Biochemist: What surface does the binder cover on this target, a TraR/DksA family transcriptional regulator from Myxococcia?

Structural biologist: A mostly helical one, with hydrophobic side chains bordered by charged ones. The structures and binding outcomes here are all computed, with no experiment behind them.

Biochemist: The target sequence is MTEALDTTSLVATLKGQLAVLEARLERIQRHQQNASTEPSHDWIERAAERSNDEVVEALAPKTIREIAAVKRALERLDAGDGLLCEGCDEPIDPRRLAILPEATTCAKCAI

The starting 65-residue minibinder is SRRSAEEIIEEAFRLVREGGSIEALKEAFELLADAADNADDDYEYGAYDYAIRIVISEILARLPD

The two are predicted to dock like this:
């Protein structure tokens, strides 16, 4: 029973993650669109909207970065390079990929 | 002394479980994200990332449709 580092399994995991992240970003963007076009006229409701807007704004950058990372990992796997570190071309530790499927660098090159 | 990974994560889960305010959930998210950026190893990062996903899901569930 080895921890399977199987590119088919890794691709499936990354595609699942991408679907979740893209749905999350769509939800964030829908909130941002609604806030800009239909703000409440009630000052109490506007205070609650501001809190929601601030929270959503805090989530967006991380979600965008995660999508980019997952897409990059999928792109490299499709090209045949997805198990190699971008920084040093050495194999990425399978234990790292088990925890961080989207990793494109080894722990050393990640800093 | 600094908060441990266990303390930060347990507080985030408590807020989700007990219906903490969206402002408290935002603060938990930001603390977890910062902790993940400074994680000592992949296992610690993975624990923070798991908690982050749960907190984000709760935040989005509270947004008006």
């Amino acid at each position: 029973m080895t921890e399977a580092l199987d590119t088919t399994s890794l691709v499936a995991t990354l595609k699942g993650q991408l679907a979740v992240l893209e749905a999350r970003l769509e939800r964030i963007q829908r909130h941002q669109q609604n806030a800009s076009t239909e703000p409440s006229h009630d000052w109490i409701e506007r205070a609650a909207e501001r809190s929601n807007d601030e929270v959503v704004e805090a989530l967006a950058p991380k979600t965008i970065r995660e999508i980019a990372a997952v897409k990059r990992a999928l792109e490299r796997l499709d090209a045949g390079d997805g198990l190699l570190c971008e920084g040093c071309d050495e194999p990425i530790d399978p234990r790292r990929l088990a925890i961080l499927p989207e990793a494109t660098t080894c722990a050393k090159c990640a800093i | 002394s600094r908060r441990s990974a266990e303390e930060i994560i347990e507080e985030a889960f408590r807020l989700v479980r007990e219906g903490g305010s969206i402002e408290a959930l935002k603060e938990a998210f930001e603390l977890l994200a910062d902790a993940a950026d400074n994680a000592d190893d992949d296992y610690e990062y993975g624990a923070y990332d798991y908690a982050i996903r749960i907190v984000i899901s709760e935040i989005l569930a509270r947004l008006p449709d």

Would a candidate with p.Glu58Lys and p.Pro64Ala bind weaker or stronger?

Structural biologist: Far weaker, the predictions say. Binder Glu58 has no steady contact, while Pro64's backbone hydrogen-bonds to target Arg27. Losing proline's rigidity may loosen that loop, but there is no reliable pose to examine.

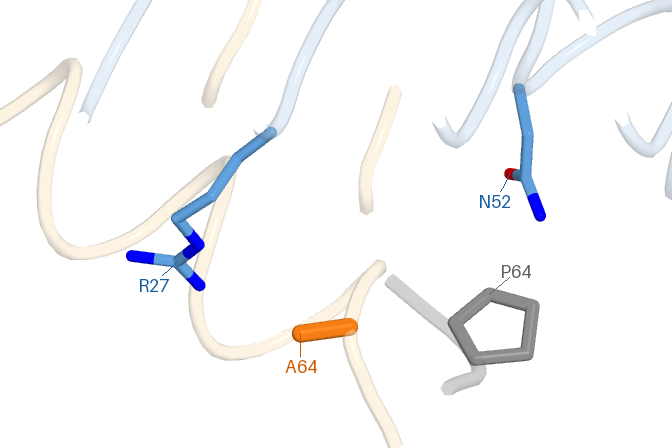
Close-up of p.Pro64Ala near target Arg27 and Asn52, with the old side chain gray, the new orange and target residues blue. Only one of the repeated predictions is pictured each time, with dashes for its possible hydrogen bonds; the text counts only contacts that most of the models share.

Biochemist: Are p.Phe29Val and p.Gly46Met neutral together?

Structural biologist: No, they look severely detrimental, with no dependable model. Binder Phe29 rests on target Ala58, Leu59 and Lys62, probably too broad a patch for valine. Binder Gly46 grazes target Ile99, where methionine might not fit.

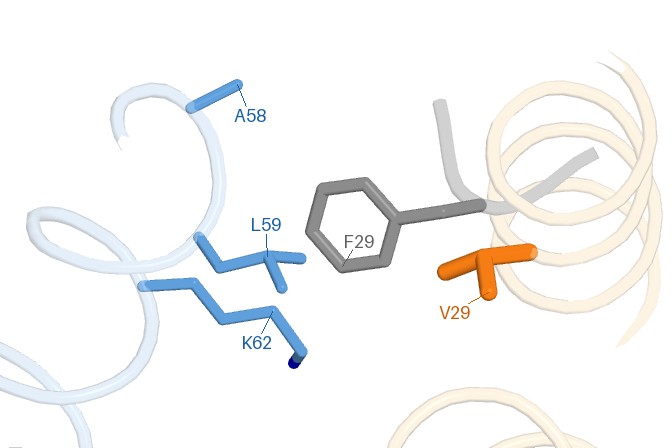
p.Phe29Val with target Ala58, Leu59 and Lys62.

Biochemist: Would p.Lys26Leu with p.Leu63Trp be a step backward?

Structural biologist: Yes, predicted binding worsens. Binder Lys26 lies across target Glu54, Val55 and Ala58; leucine keeps only Glu54. Tryptophan gains target Ile28 and a hydrogen bond to Asn52, but binder Ile22, Glu23 and Ile59 lose contacts, suggesting its bulk shifts the fit.

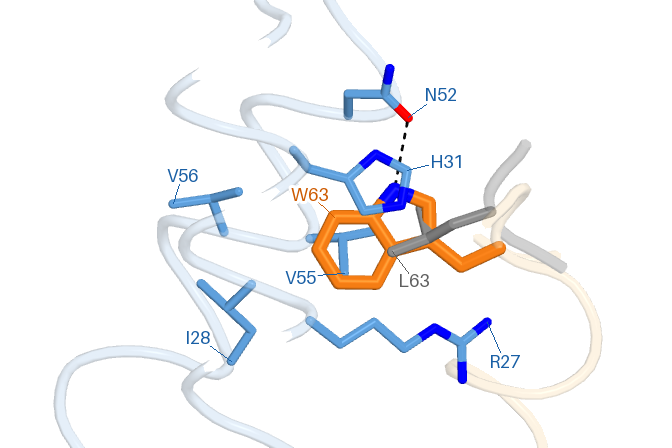
p.Leu63Trp with target Arg27, Ile28, His31, Asn52, Val55 and Val56.

Biochemist: Weaker or stronger with p.Ile22Asp and p.Glu30Arg?

Structural biologist: Much weaker, most likely. Binder Ile22 sits against target Val55, which aspartate only brushes; a charge presumably suits that nonpolar spot poorly. Arginine loses binder Glu30's faint touch on target Ala58.

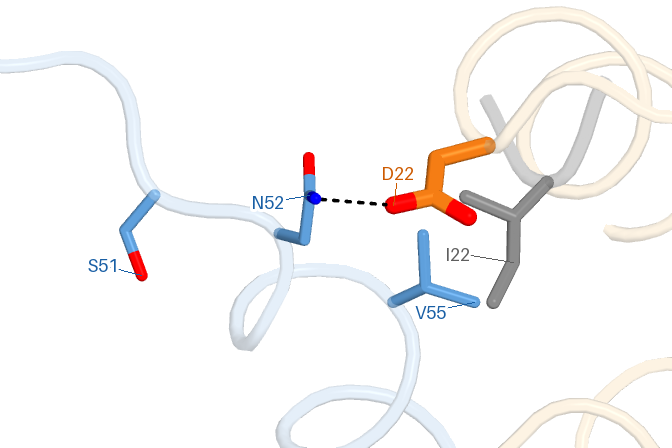
p.Ile22Asp with target Ser51, Asn52 and Val55.

Biochemist: Is combining p.Ile22Met and p.Tyr43Gly neutral?

Structural biologist: No, it is predicted to be beneficial, and becomes the best design so far. Flexible methionine keeps target Val55 and also reaches Asn52. Glycine gives up most of tyrosine's contact with target Ile99, and binder Glu23 loses its hydrogen bond to target Ser51. Neither mutation can be credited alone.

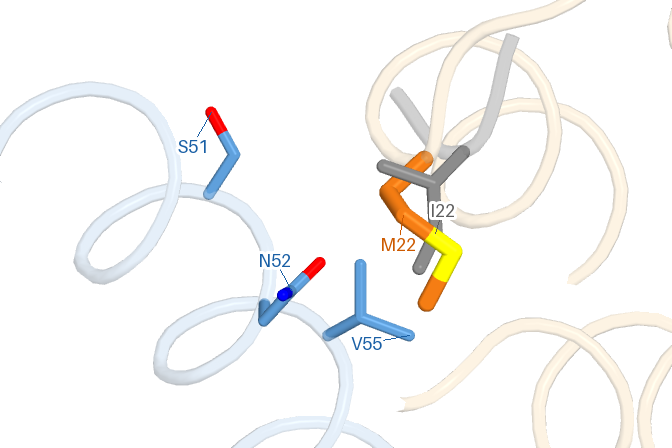
p.Ile22Met with target Ser51, Asn52 and Val55.

Biochemist: From there, are p.Ser57Glu and p.Pro64Ala a step backward?

Structural biologist: Yes, a large one in the prediction. Previously out of steady contact, binder position 57 forms a salt bridge with target Arg27, but alanine loses Pro64's backbone hydrogen bond to that arginine. Again, the proline may be what holds the loop in place.

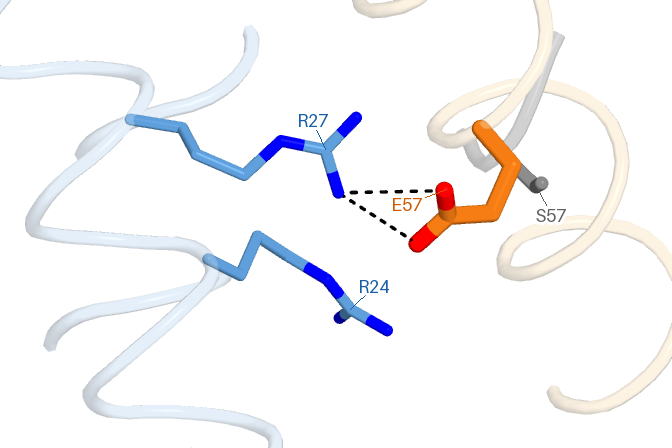
p.Ser57Glu with target Arg24 and Arg27.

Biochemist: Would p.Glu23Ala with p.Phe29His weaken or strengthen binding?

Structural biologist: Weaken it greatly, as modelled. Alanine drops a marginal contact with target Ser51. Histidine, smaller and more polar than phenylalanine, keeps target Leu59 but loses Ala58 and Lys62. Binder Lys26, Ile52 and Ile59 also shed contacts.

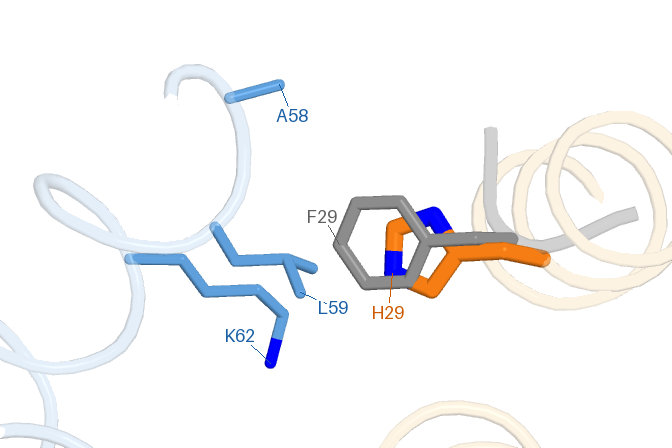
p.Phe29His with target Ala58, Leu59 and Lys62.

Biochemist: Do p.Ala36Gln and p.Asp65Gln amount to a neutral change?

Structural biologist: No, the computed effect is beneficial, making this the best design so far. Where alanine had no steady contact, binder Gln36 hydrogen-bonds to target Lys62. Binder Gln65, like the aspartate, only skims target Arg27, and binder Glu23 regains its bond to target Ser51. The new bond to Lys62 plausibly helps, though the mutations come as a pair.

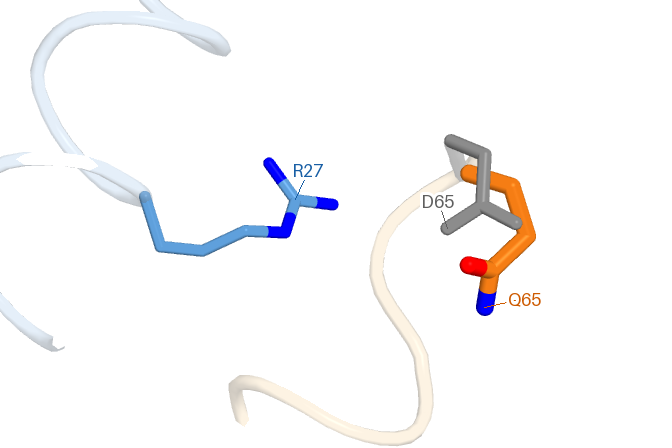
p.Asp65Gln with target Arg27.

Biochemist: Would adding p.Met22Glu and p.Arg53Lys set that design back?

Structural biologist: Yes, predicted binding falls sharply, and no convincing pose emerges. Binder Arg53 has no steady contact to lose, so I suspect the charge replacing Met22 against target Asn52 and Val55.

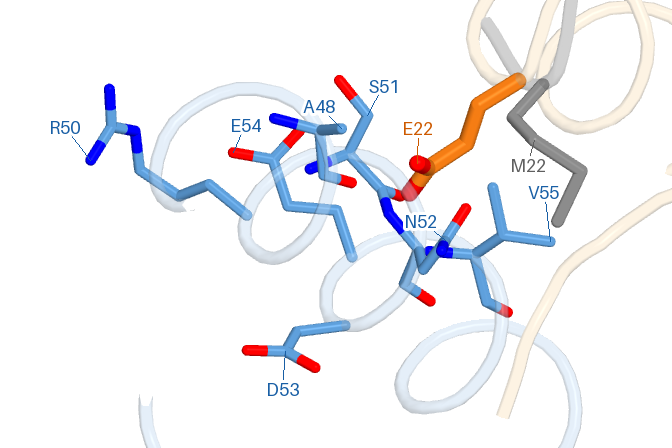
p.Met22Glu, laid onto the earlier design's pose, with target Ala48 and Arg50 through Val55.

Biochemist: Weaker or stronger with p.Ile52Lys and p.Ile56Val?

Structural biologist: Weaker, most likely. Lysine trades packing against target Lys62 for a salt bridge with Glu66. The shorter valine keeps target Arg24 but loses Leu59, and binder Gln36 loses its hydrogen bond. The new charge pair apparently cannot repay those losses.

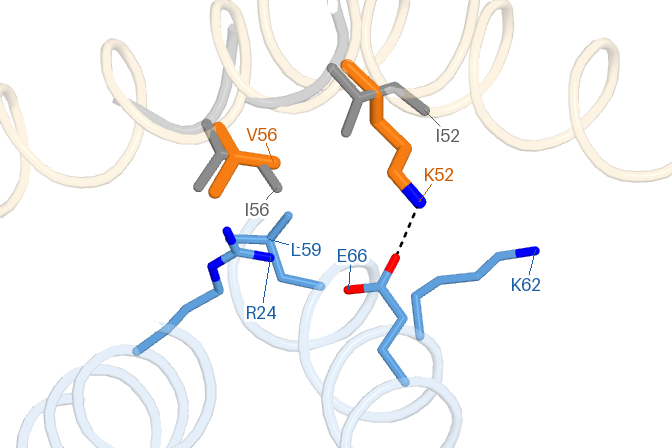
p.Ile56Val and p.Ile52Lys with target Arg24, Leu59, Lys62 and Glu66.

Biochemist: Is p.Asp49Lys plus p.Leu63Trp neutral?

Structural biologist: No, it is predicted to be very detrimental. Lysine replaces a like-charge approach to target Glu66 with a salt bridge to Glu102. Tryptophan adds target Ile28, His31 and a hydrogen bond to Asp53, but leaves Asn52. Binder Glu23, Lys26 and Phe29 lose contacts, again suggesting that a large ring disturbs helix 2.

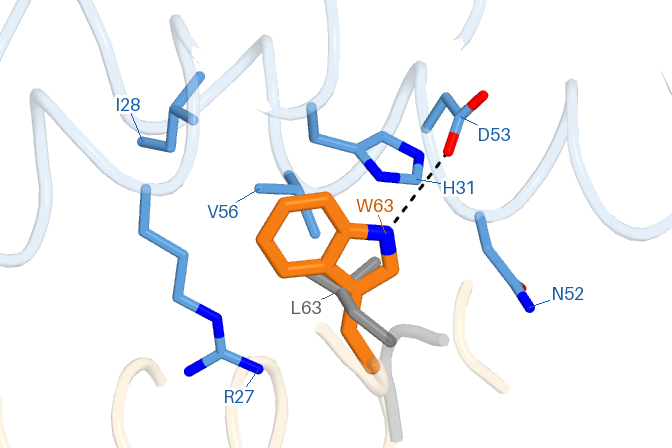
p.Leu63Trp with target Arg27, Ile28, His31, Asn52, Asp53 and Val56.

Biochemist: Would p.Gln36Arg with p.Asp42Tyr be a step backward?

Structural biologist: Yes, a big one computationally, with no trustworthy pose. Arginine would put a positive charge by target Lys62. Tyrosine cannot reproduce the salt bridge to target Arg96 made by binder Asp42, which also nestles against target Ile99 and Leu100.

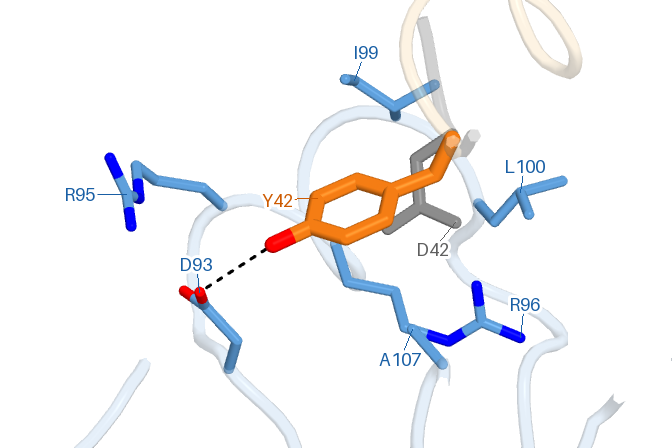
p.Asp42Tyr with target Asp93, Arg95, Arg96, Ile99, Leu100 and Ala107.

Biochemist: Do p.Tyr45Arg and p.Leu60Val bind weaker or stronger?

Structural biologist: Far weaker is the expectation, and the binder's placement becomes uncertain. Binder Tyr45 covers target Leu100, probably a poor partner for arginine. Binder Leu60 only grazes target Arg24, Arg27 and Leu59, though valine might destabilize its helix.

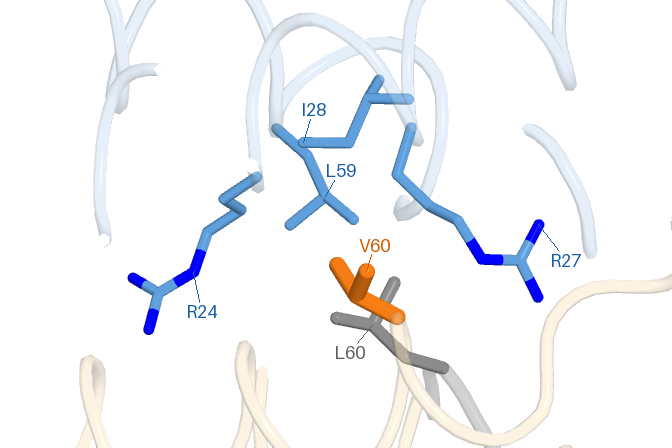
p.Leu60Val with target Arg24, Arg27, Ile28 and Leu59.

Biochemist: Are p.Lys26Thr and p.Asp42Glu neutral?

Structural biologist: No, they are strongly detrimental in the model. Threonine keeps target Val55 but loses Glu54 and Ala58. Glutamate preserves the salt bridge with target Arg96 but loses Ile99 and Leu100. Side-chain length seems to matter alongside charge.

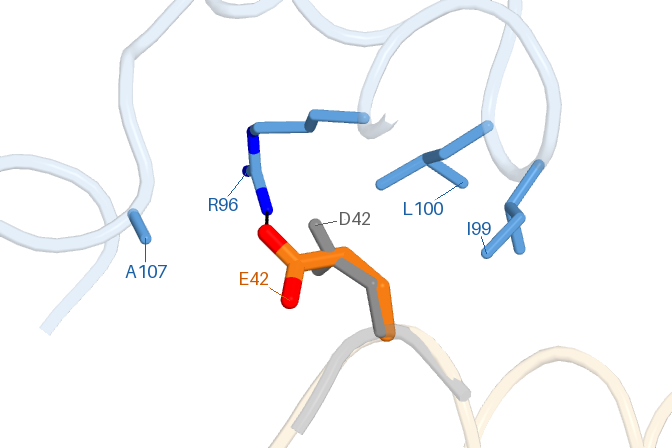
p.Asp42Glu with target Arg96, Ile99, Leu100 and Ala107.

Biochemist: Is p.Ile59Val with p.Leu63Arg a step backward?

Structural biologist: Yes, predicted binding worsens greatly, without a credible pose. Valine may underfill binder Ile59's place on target Val55 and Leu59. Binder Leu63 lies against target Arg27, Asn52 and Val56, where another arginine could be repelled.

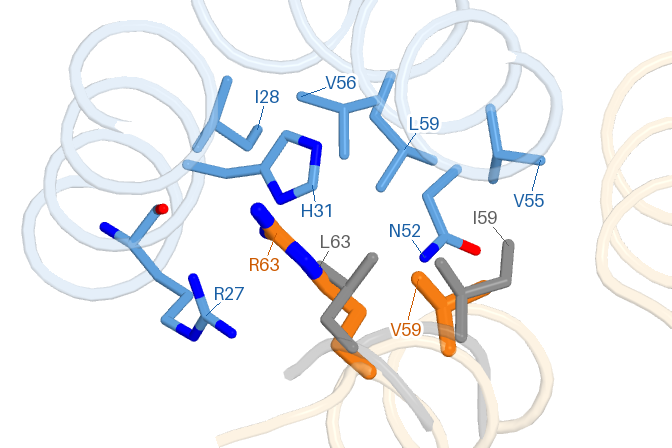
p.Leu63Arg and p.Ile59Val, laid onto the earlier design's pose, with target Arg27, Ile28, His31, Asn52, Val55, Val56 and Leu59.

Biochemist: And p.Ile59Tyr with p.Leu63Phe, weaker or stronger?

Structural biologist: Much weaker, most likely. The pose is again unresolved, so I can only infer that rings fit poorly where these aliphatic side chains meet target Val55, Val56 and Leu59.

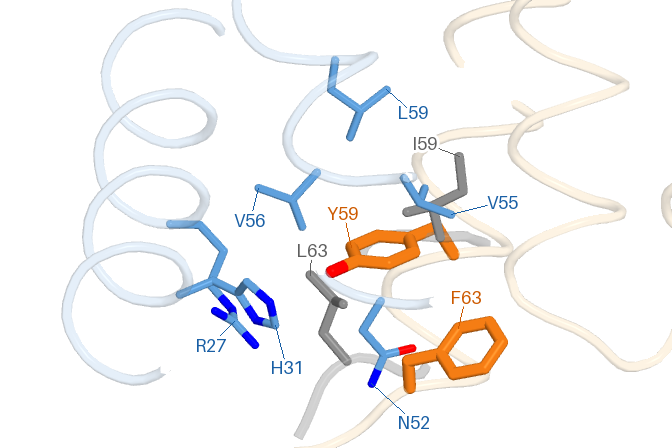
p.Ile59Tyr and p.Leu63Phe, laid onto the earlier design's pose, with target Arg27, His31, Asn52, Val55, Val56 and Leu59.

Biochemist: Which design is best overall?

Structural biologist: The one carrying p.Ile22Met, p.Ala36Gln, p.Tyr43Gly and p.Asp65Gln, with a confidently modelled interface and far better predicted binding than the start: SRRSAEEIIEEAFRLVREGGSMEALKEAFELLADAQDNADDDGEYGAYDYAIRIVISEILARLPQ

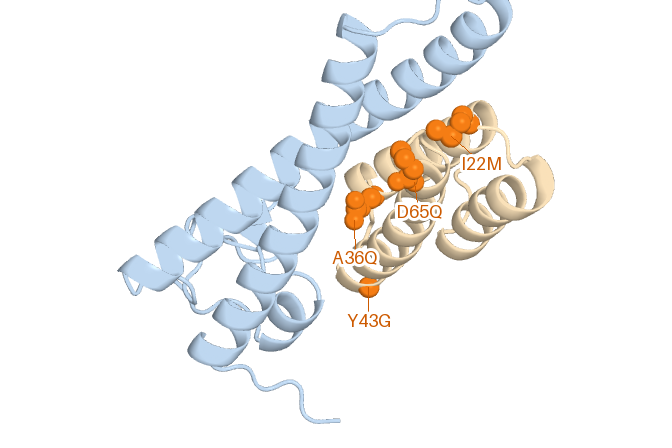
The final complex, with the target pale blue, the binder pale orange and side chains that differ from the start as orange spheres.

Biochemist: So what does this target want?

Structural biologist: The predictions favor nonpolar cover for target Val55, Val56, Ala58 and Leu59, supplied by binder Met22, Phe29, Ile56, Ile59 and Leu63, plus Lys26's long side chain. Binder Ile52 and Tyr45 extend the packing to target Lys62 and Leu100. Around it they favor well-placed polar partners: binder Glu23 for target Ser51, Gln36 for Lys62, a short Asp42 for Arg96, and Pro64's backbone for Arg27.

Since every candidate pairs two mutations, the cautions are inferences. On the binder, avoid acids at 22, smaller residues at 26 and 29, aromatic rings at 59 and 63, and replacing Pro64. No candidate that gains a salt bridge while losing existing contacts is predicted to come out ahead.